# Mutations in a minibinder against LolD

The target is lipoprotein-releasing system ATP-binding protein LolD 1 from Rhodopseudomonas palustris.

Target sequence: MADVLKLDGIRKSYNVGTPVETEVLHGIDLTMQRGDFLALMGPSGSGKSTLLNIIGLLDRPTGGRLLINGEDTGQLSDSALTHLRGHAIGFVFQYHYLISAFTARENVMMPMLVDRGRPDAAMEKRADELLDRVGLSRWRNNSATNMSGGQQQRVAVARALAMDPDLVLADEPTGNLDTKSANDVFELMRQINRERGTTFLLVTHNDDLAERCDRIVRVVDGKIAG

Starting binder: GPELSEEEEEELQEERDTAGREYYMFKDFLDAFEEYLKDELESGEASEEDIEDDREDVEELQKILAQLEAIMNQ

In silico complex, binder last:
């Protein structure tokens, strides 16, 4: 089977063709298979954020190849890349979990609205199924303001699954949660990974959580360390 | 203004980058929801109350984007 994620010699430079041209990624090789639950770590300034933007299809590399489920992203137009991002990658973020005025169901539906342009009954049914998967069936009509931060992040995990992505990219997903809620959200993602085979890339500074992943990849000075 | 250490500047840049990634997602949500609201207005089928609720939701998304943009530009 094709790898879910493959980086083959990925390089990234900024200010290319100017006197201040700077290479930040110096040939990154990384492979993830379906069902992987991987931690990505690195100090500030390591190139980790640049790498994360490239993996998330938010920025293009300047060299090498990035393949998502076997598809070479370097050959895609900007519009095709945006479409791939919306389908292949789910996001869980650190700072703003949900649109606070929206219900849990409405938040989960938003990636589907981006794709389809209008809501329909199939989207609502999908959102309700996902909310059940994260243990929040009873809260589907609650606004985010009536939910704890931990519950809001569980809704964000459901939202990340909305388009049945090849990879969920979780960017410091527990960084603003108390210890118990952080552990509960981590275990939810781990359960989804184990039970449904969903592939996760977890970006974290938390050593204890990283050690509970299948492996740890460290980025130092624009390269994979070790 | 006060000078930051190299380590402090790198941490601040990490915050900007993280906020930038969140910004792209919420911007996509806002664009999709504004297009949906435009279609809803053109159809004439939604109540005035529903349209006003949708406008308030647009304002909430705009507030989120403004907060993220402020972090990105710090």
């Amino acid at each position: 089977m094709a790898d879910v994620l493959k980086l083959d010699g990925i390089r990234k430079s900024y200010n290319v063709g100017t006197p201040v041209e700077t290479e930040v990624l110096h040939g990154i090789d990384l492979t993830m298979q379906r069902g992987d639950f991987l931690a990505l770590m690195g100090p500030s300034g390591s190139g980790k954020s640049t790498l994360l933007n490239i993996i998330g299809l938010l920025d293009r590399p300047t060299g090498g190849r990035l393949l998502i489920n076997g598809e070479d992203t370097g050959q895609l137009s900007d519009s095709a890349l945006t479409h791939l991002r919306g389908h292949a990658i789910g996001f869980v973020f650190q700072y703003h979990y949900l649109i606070s005025a929206f219900t849990a169901r409405e938040n989960v539906m938003m990636p589907m609205l981006v794709d389809r342009g209008r809501p329909d009954a199939a989207m609502e049914k999908r959102a309700d199924e996902l909310l059940d998967r994260v243990g929040l069936s009873r809260w589907r009509n609650n606004s985010a303001t009536n939910m704890s931060g931990g519950q809001q992040q569980r809704v964000a995990v459901a939202r990340a699954l909305a388009m049945d992505p090849d990879l969920v990219l979780a960017d410091e997903p527990t960084g603003n949660l108390d210890t118990k809620s952080a552990n509960d959200v981590f275990e939810l993602m781990r359960q989804i990974n184990r039970e449904r085979g969903t592939t996760f890339l977890l970006v974290t500074h938390n050593d204890d959580l990283a050690e509970r992943c299948d492996r740890i990849v460290r980025v130092v000075d624009g390269k994979i360390a070790g | 203004g006060p000078e930051l250490s190299e380590e402090e500047e790198e941490e601040l840049q990490e915050e900007r980058d993280t906020a930038g990634r969140e910004y792209y997602m919420f911007k996509d949500f806002l664009d999709a929801f504004e297009e949906y609201l435009k279609d809803e207005l053109e159809s004439g089928e939604a109540s005035e109350e529903d349209i006003e609720d949708d406008r308030e939701d647009v304002e909430e998304l705009q507030k989120i984007l403004a907060q993220l943009e402020a972090i990105m530009n710090q």

All structures and binding outcomes here are computed, not measured.

## Glu15 to Tyr

Glu15, in the binder's first helix, grazes target Tyr95. The verdict on mutating it to Tyr is slightly improved predicted binding. The new ring rests against Tyr95, probably burying more surface than glutamate does. This candidate becomes the parent, the design on which further mutations are made.

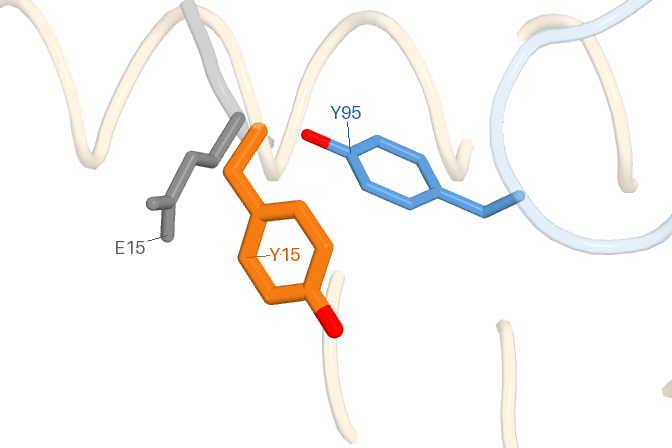
Glu15 to Tyr beside target Tyr95, with the old side chain gray, the new one orange and target residues blue. In every panel, a dashed line is a polar contact in that particular model; only those that persist from model to model count as bonds in the text.

## Phe26 to Trp, Glu60 to Met

Binder Phe26 contacts target His96 and Ile99, while second-helix Glu60 hydrogen-bonds to target Ser100 and touches Ala101. Predicted binding goes down sharply, and the parent stays.

Trp26 meets target Tyr97, Leu98 and Ile99, Met60 makes only glancing contact, and binder Glu22 loses its hydrogen bonds. The larger ring may displace its neighbors, but the lost Ser100 bond is not separated from that effect.

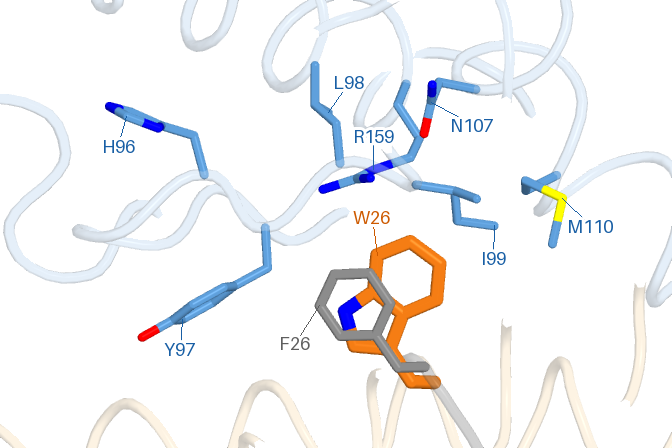
Phe26 to Trp among target residues including His96, Tyr97, Leu98 and Ile99.

## Glu22 to Ala, Phe29 to Trp, Glu60 to Gln

In the parent, Glu22 hydrogen-bonds to target Tyr95 and His96, and Glu60 to target Ser100. Phe29 lies against target Met110, Pro111, Val114 and Arg159. The predicted change in binding is an increase, and all three mutations carry forward.

The binder shifts. Ala22 meets target Phe93 and Tyr97, Trp29 keeps the old ring's partners, and Gln60 lies along target Ile99, Ala101 and Phe102. Closer nonpolar packing may outweigh the lost hydrogen bonds, though no single mutation can be credited.

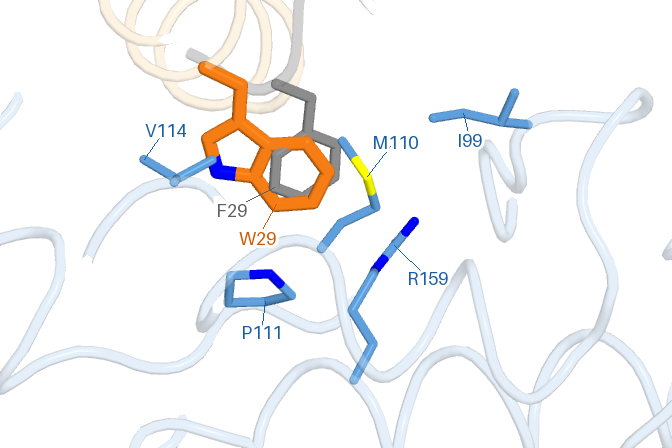
Phe29 to Trp with target Ile99, Met110, Pro111, Val114 and Arg159.

## Glu10 to Ala, Tyr15 to Leu, Tyr36 to Arg

Along the first helix, Glu10 touches target Ser44, Tyr15 brushes the target around Tyr95, and Tyr36 hydrogen-bonds to the target backbone at Val114 and Asp115. With these mutations in place, the binder is predicted to fall far below the parent, which is kept. The candidate cannot be placed reliably on the target, so contacts offer no explanation.

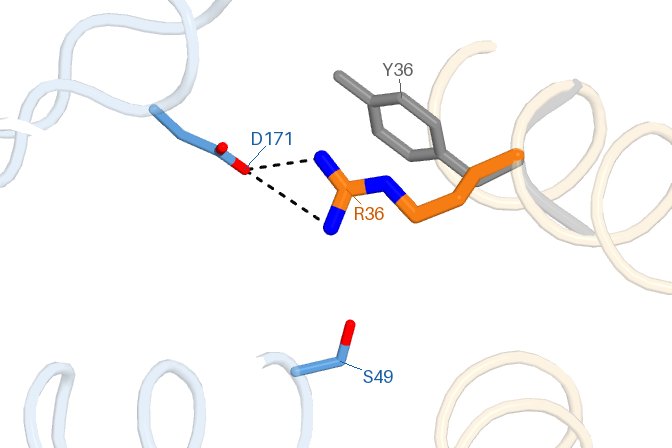
Tyr36 to Arg, with the parent superimposed on the candidate's pose, near target Ser49 and Asp171.

## Thr18 to Val, Met25 to Val

Binder Thr18 hydrogen-bonds to target Asp171 and the Gln94 backbone, and Met25 rests on target Phe91 and Phe93. The verdict on the two valines is greatly reduced predicted binding, and the parent stands.

No dependable binding geometry emerges. Valine lacks both threonine's hydroxyl and methionine's reach, so either loss could be responsible.

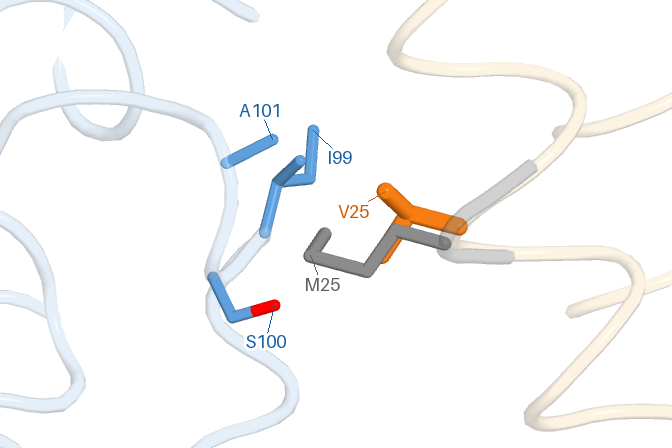
Met25 to Val, with the parent superimposed on the candidate's pose, near target Ile99, Ser100 and Ala101.

## Thr18 to Gln

This candidate changes only Thr18, the partner of target Gln94 and Asp171. Predicted binding goes up, making it the new parent.

Gln18 hydrogen-bonds to Gln94 while giving up the Asp171 bond, and binder Glu14 gains a hydrogen bond to target His205. The longer amide probably fits this polar patch more comfortably.

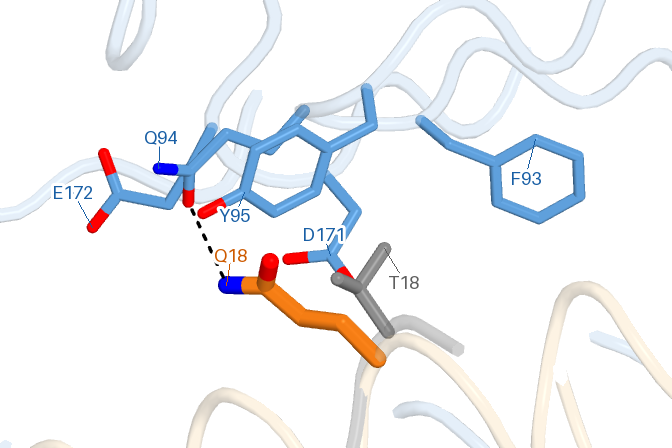
Thr18 to Gln with target Phe93, Gln94, Tyr95, Asp171 and Glu172.

## Glu10 to Ala, Glu56 to Tyr, Ile64 to Leu

Binder Glu10 contacts target Ser44. On the second helix, Glu56 grazes target Phe102 and Ile64 sits against target Ile99. The predicted change in binding is essentially none, so the parent stays.

Tyr56 covers target Ala101 and Phe102, Leu64 turns to target Tyr97, and Ala10 scarcely reaches Ser44. Small gains and losses may cancel.

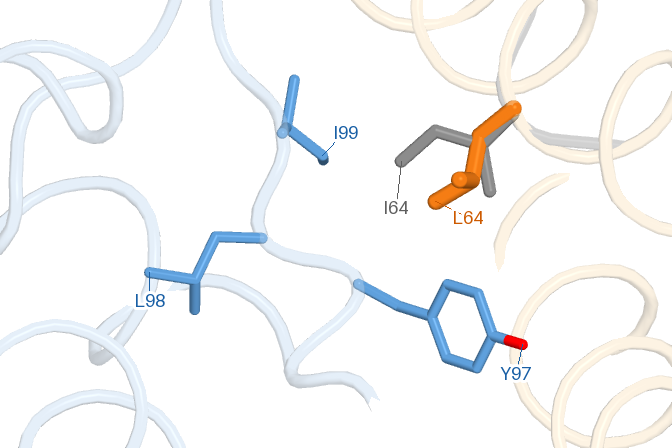
Ile64 to Leu with target Tyr97, Leu98 and Ile99.

## Glu10 to Ala, Tyr15 to Ala, Gln18 to His

In the parent, Glu10 touches target Ser44, Tyr15 now lacks a steady partner, and Gln18 hydrogen-bonds to target Gln94. With all three replaced, the binder roughly matches the parent in predicted binding and is not adopted.

His18 hydrogen-bonds to target Gln94 and Asp171, apparently preserving the position's polar role. Ala10 and Ala15 make little or no contact, suggesting that the side chains they replace contribute little here.

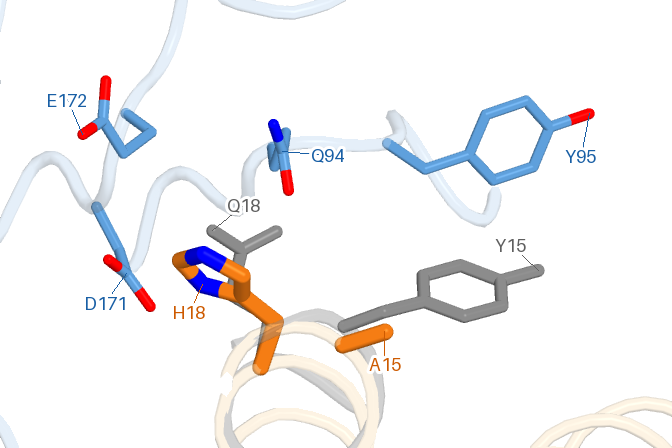
Gln18 to His and Tyr15 to Ala with target Gln94, Tyr95, Asp171 and Glu172.

## Ala19 to Phe, Arg21 to Trp, Glu56 to Val

Binder Arg21 forms a salt bridge with target Asp171 and hydrogen bonds with Ser49 and Asn53. Binder Ala19 and Glu56 skim target Tyr97 and Phe102, respectively. The verdict is much weaker predicted binding, and the parent is retained.

Trp21 reaches target Phe91 and Phe93 and hydrogen-bonds to Asp171, but the salt bridge and the other two bonds disappear. Phe19 adds little contact, and Val56 settles against Phe102. Losing arginine's polar network is the likeliest cause, though it is not isolated.

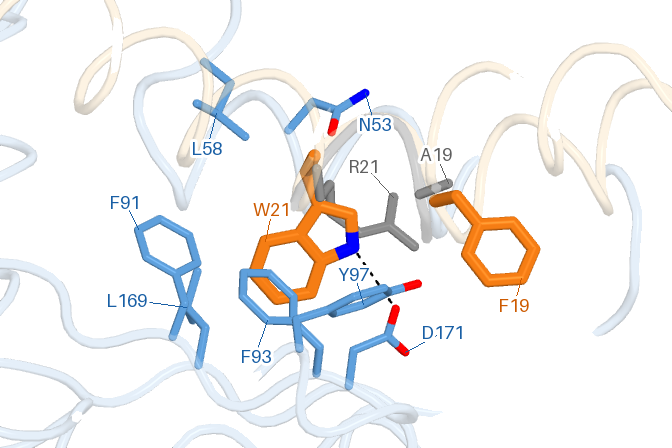
Arg21 to Trp and Ala19 to Phe with target residues including Asn53, Phe93, Tyr97 and Asp171.

## Tyr24 to Gly, Asp57 to Asn

First-helix Tyr24 leans on target Leu58, and second-helix Asp57 grazes target Phe102. Predicted binding goes up slightly, and both mutations enter the parent.

Gly24 gives up most of the Leu58 contact, Asn57 brushes target Phe102 and Met110, and binder Arg21 gains a hydrogen bond to the backbone of target Ser49. These contacts do not clearly explain the gain.

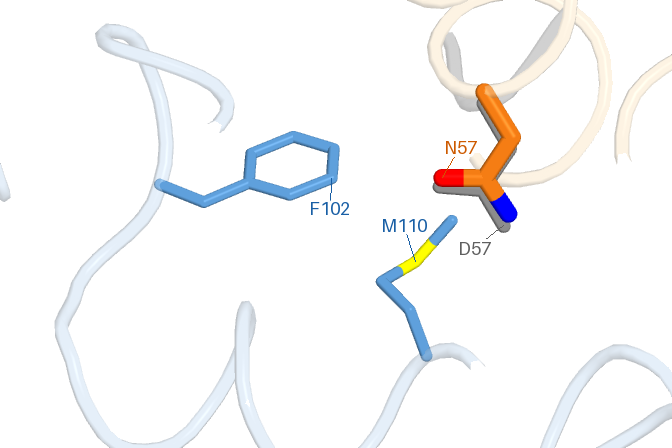
Asp57 to Asn with target Phe102 and Met110.

## Trp29 to Tyr, Glu40 to Met

Binder Trp29 contacts target Met110, Pro111, Val114 and Arg159, while Glu40 forms a salt bridge with target Arg118. The predicted change in binding is a decrease, and neither mutation is kept.

Tyr29 no longer reaches Arg159, and Met40 finds no stable partner. The smaller ring, the missing charge pair or both may account for the drop.

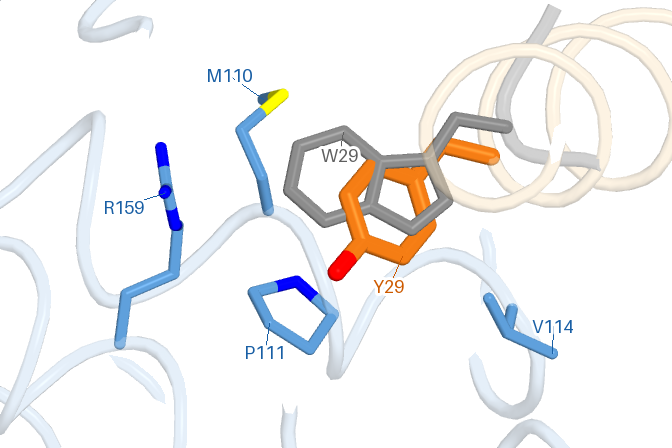
Trp29 to Tyr with target Met110, Pro111, Val114 and Arg159.

## Ala32 to Val, Tyr36 to Arg, Ser47 to Pro

Binder Ala32 touches target Val114, and Tyr36 hydrogen-bonds to the target backbone at Val114, Asp115 and Gly117. Ser47, in a binder loop, has no steady contact. With these mutations in place, the binder is predicted to be about level with the parent, which stays.

Val32 keeps the Val114 contact, and Pro47 remains unengaged. Arg36 bonds to the backbone of target Leu113 and Val114, perhaps offsetting repulsion from nearby target Arg118.

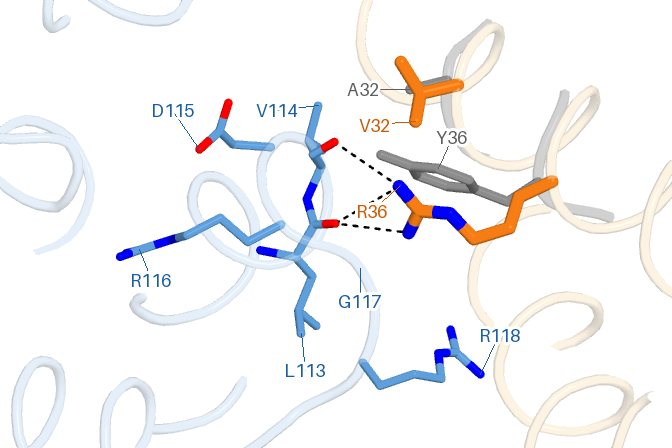
Tyr36 to Arg and Ala32 to Val along target Leu113 through Arg118.

## Glu10 to Ala, Glu56 to Tyr

Binder Glu10 and Glu56 now lie against target Ser44 and Phe102, respectively. The verdict on this pair is essentially unchanged predicted binding, leaving the parent in place. Ala10 loosens its contact and Tyr56 keeps Phe102, suggesting that neither glutamate is essential.

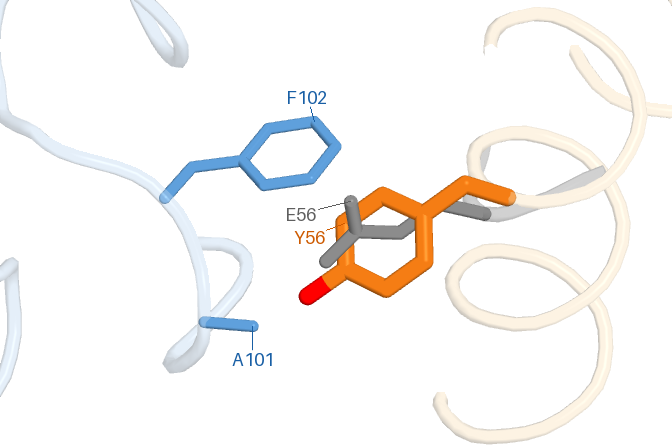
Glu56 to Tyr with target Ala101 and Phe102.

## Glu10 to Ala, Trp29 to Gly, Ile64 to Leu

Binder Glu10 and Ile64 touch target Ser44 and Ile99, respectively, and Trp29 covers the target patch around Pro111. Predicted binding goes down steeply, and the candidate is set aside.

Gly29 keeps only a trace of contact with target Val114, binder Phe33 loses target Met110 and Leu113, and Leu64 moves to target Tyr97. Ala10 and Leu64 appear together in an earlier neutral candidate, so removing the tryptophan is the probable cause. Glycine may also destabilize the helix.

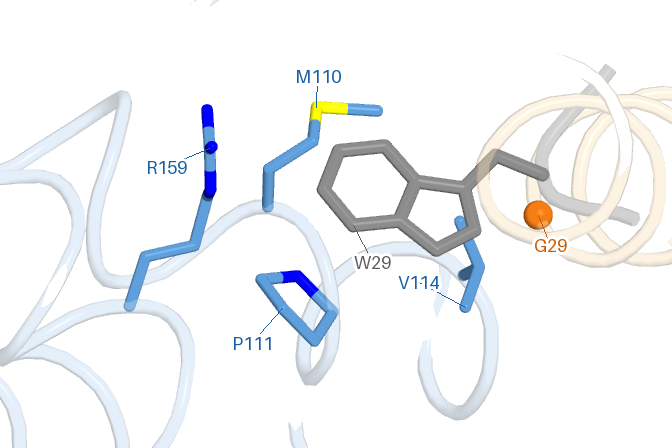
Trp29 to Gly with target Met110, Pro111, Val114 and Arg159.

## Overall design and target preferences

The best design carries Tyr15, Gln18, Ala22, Gly24, Trp29, Asn57 and Gln60, and its predicted binding far exceeds that of the start.

Final binder: GPELSEEEEEELQEYRDQAGRAYGMFKDWLDAFEEYLKDELESGEASEEDIEDDRENVEQLQKILAQLEAIMNQ

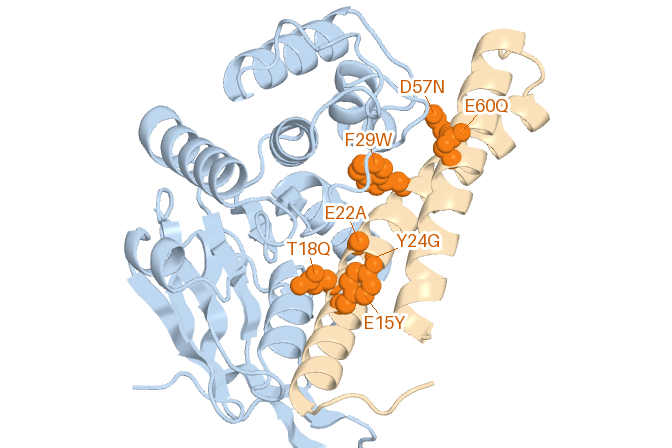
The final complex, with the target pale blue, the binder pale orange and side chains that differ from the start as orange spheres.

The predictions favor a first helix that pairs polar contacts with nonpolar packing. Binder position 18 suits a hydrogen-bonding Gln or His beside target Gln94, and position 21 an Arg facing target Asp171. A small Ala22 and a long Met25 meet the target's aromatic rings around Phe93. A large aromatic at 29, preferably Trp, covers target Met110, Pro111, Val114 and Arg159, supported by binder Phe33. Farther along, position 36 offers hydrogen bonds to the target backbone and Glu40 pairs with target Arg118, while second-helix Gln60 and Ile64 cover target Ile99.

Binder positions 10 and 56 appear tolerant. The predictions disfavor shrinking Trp29, placing Trp at 21 or 26, and putting Val at both 18 and 25, although each of these warnings rests on combined mutations.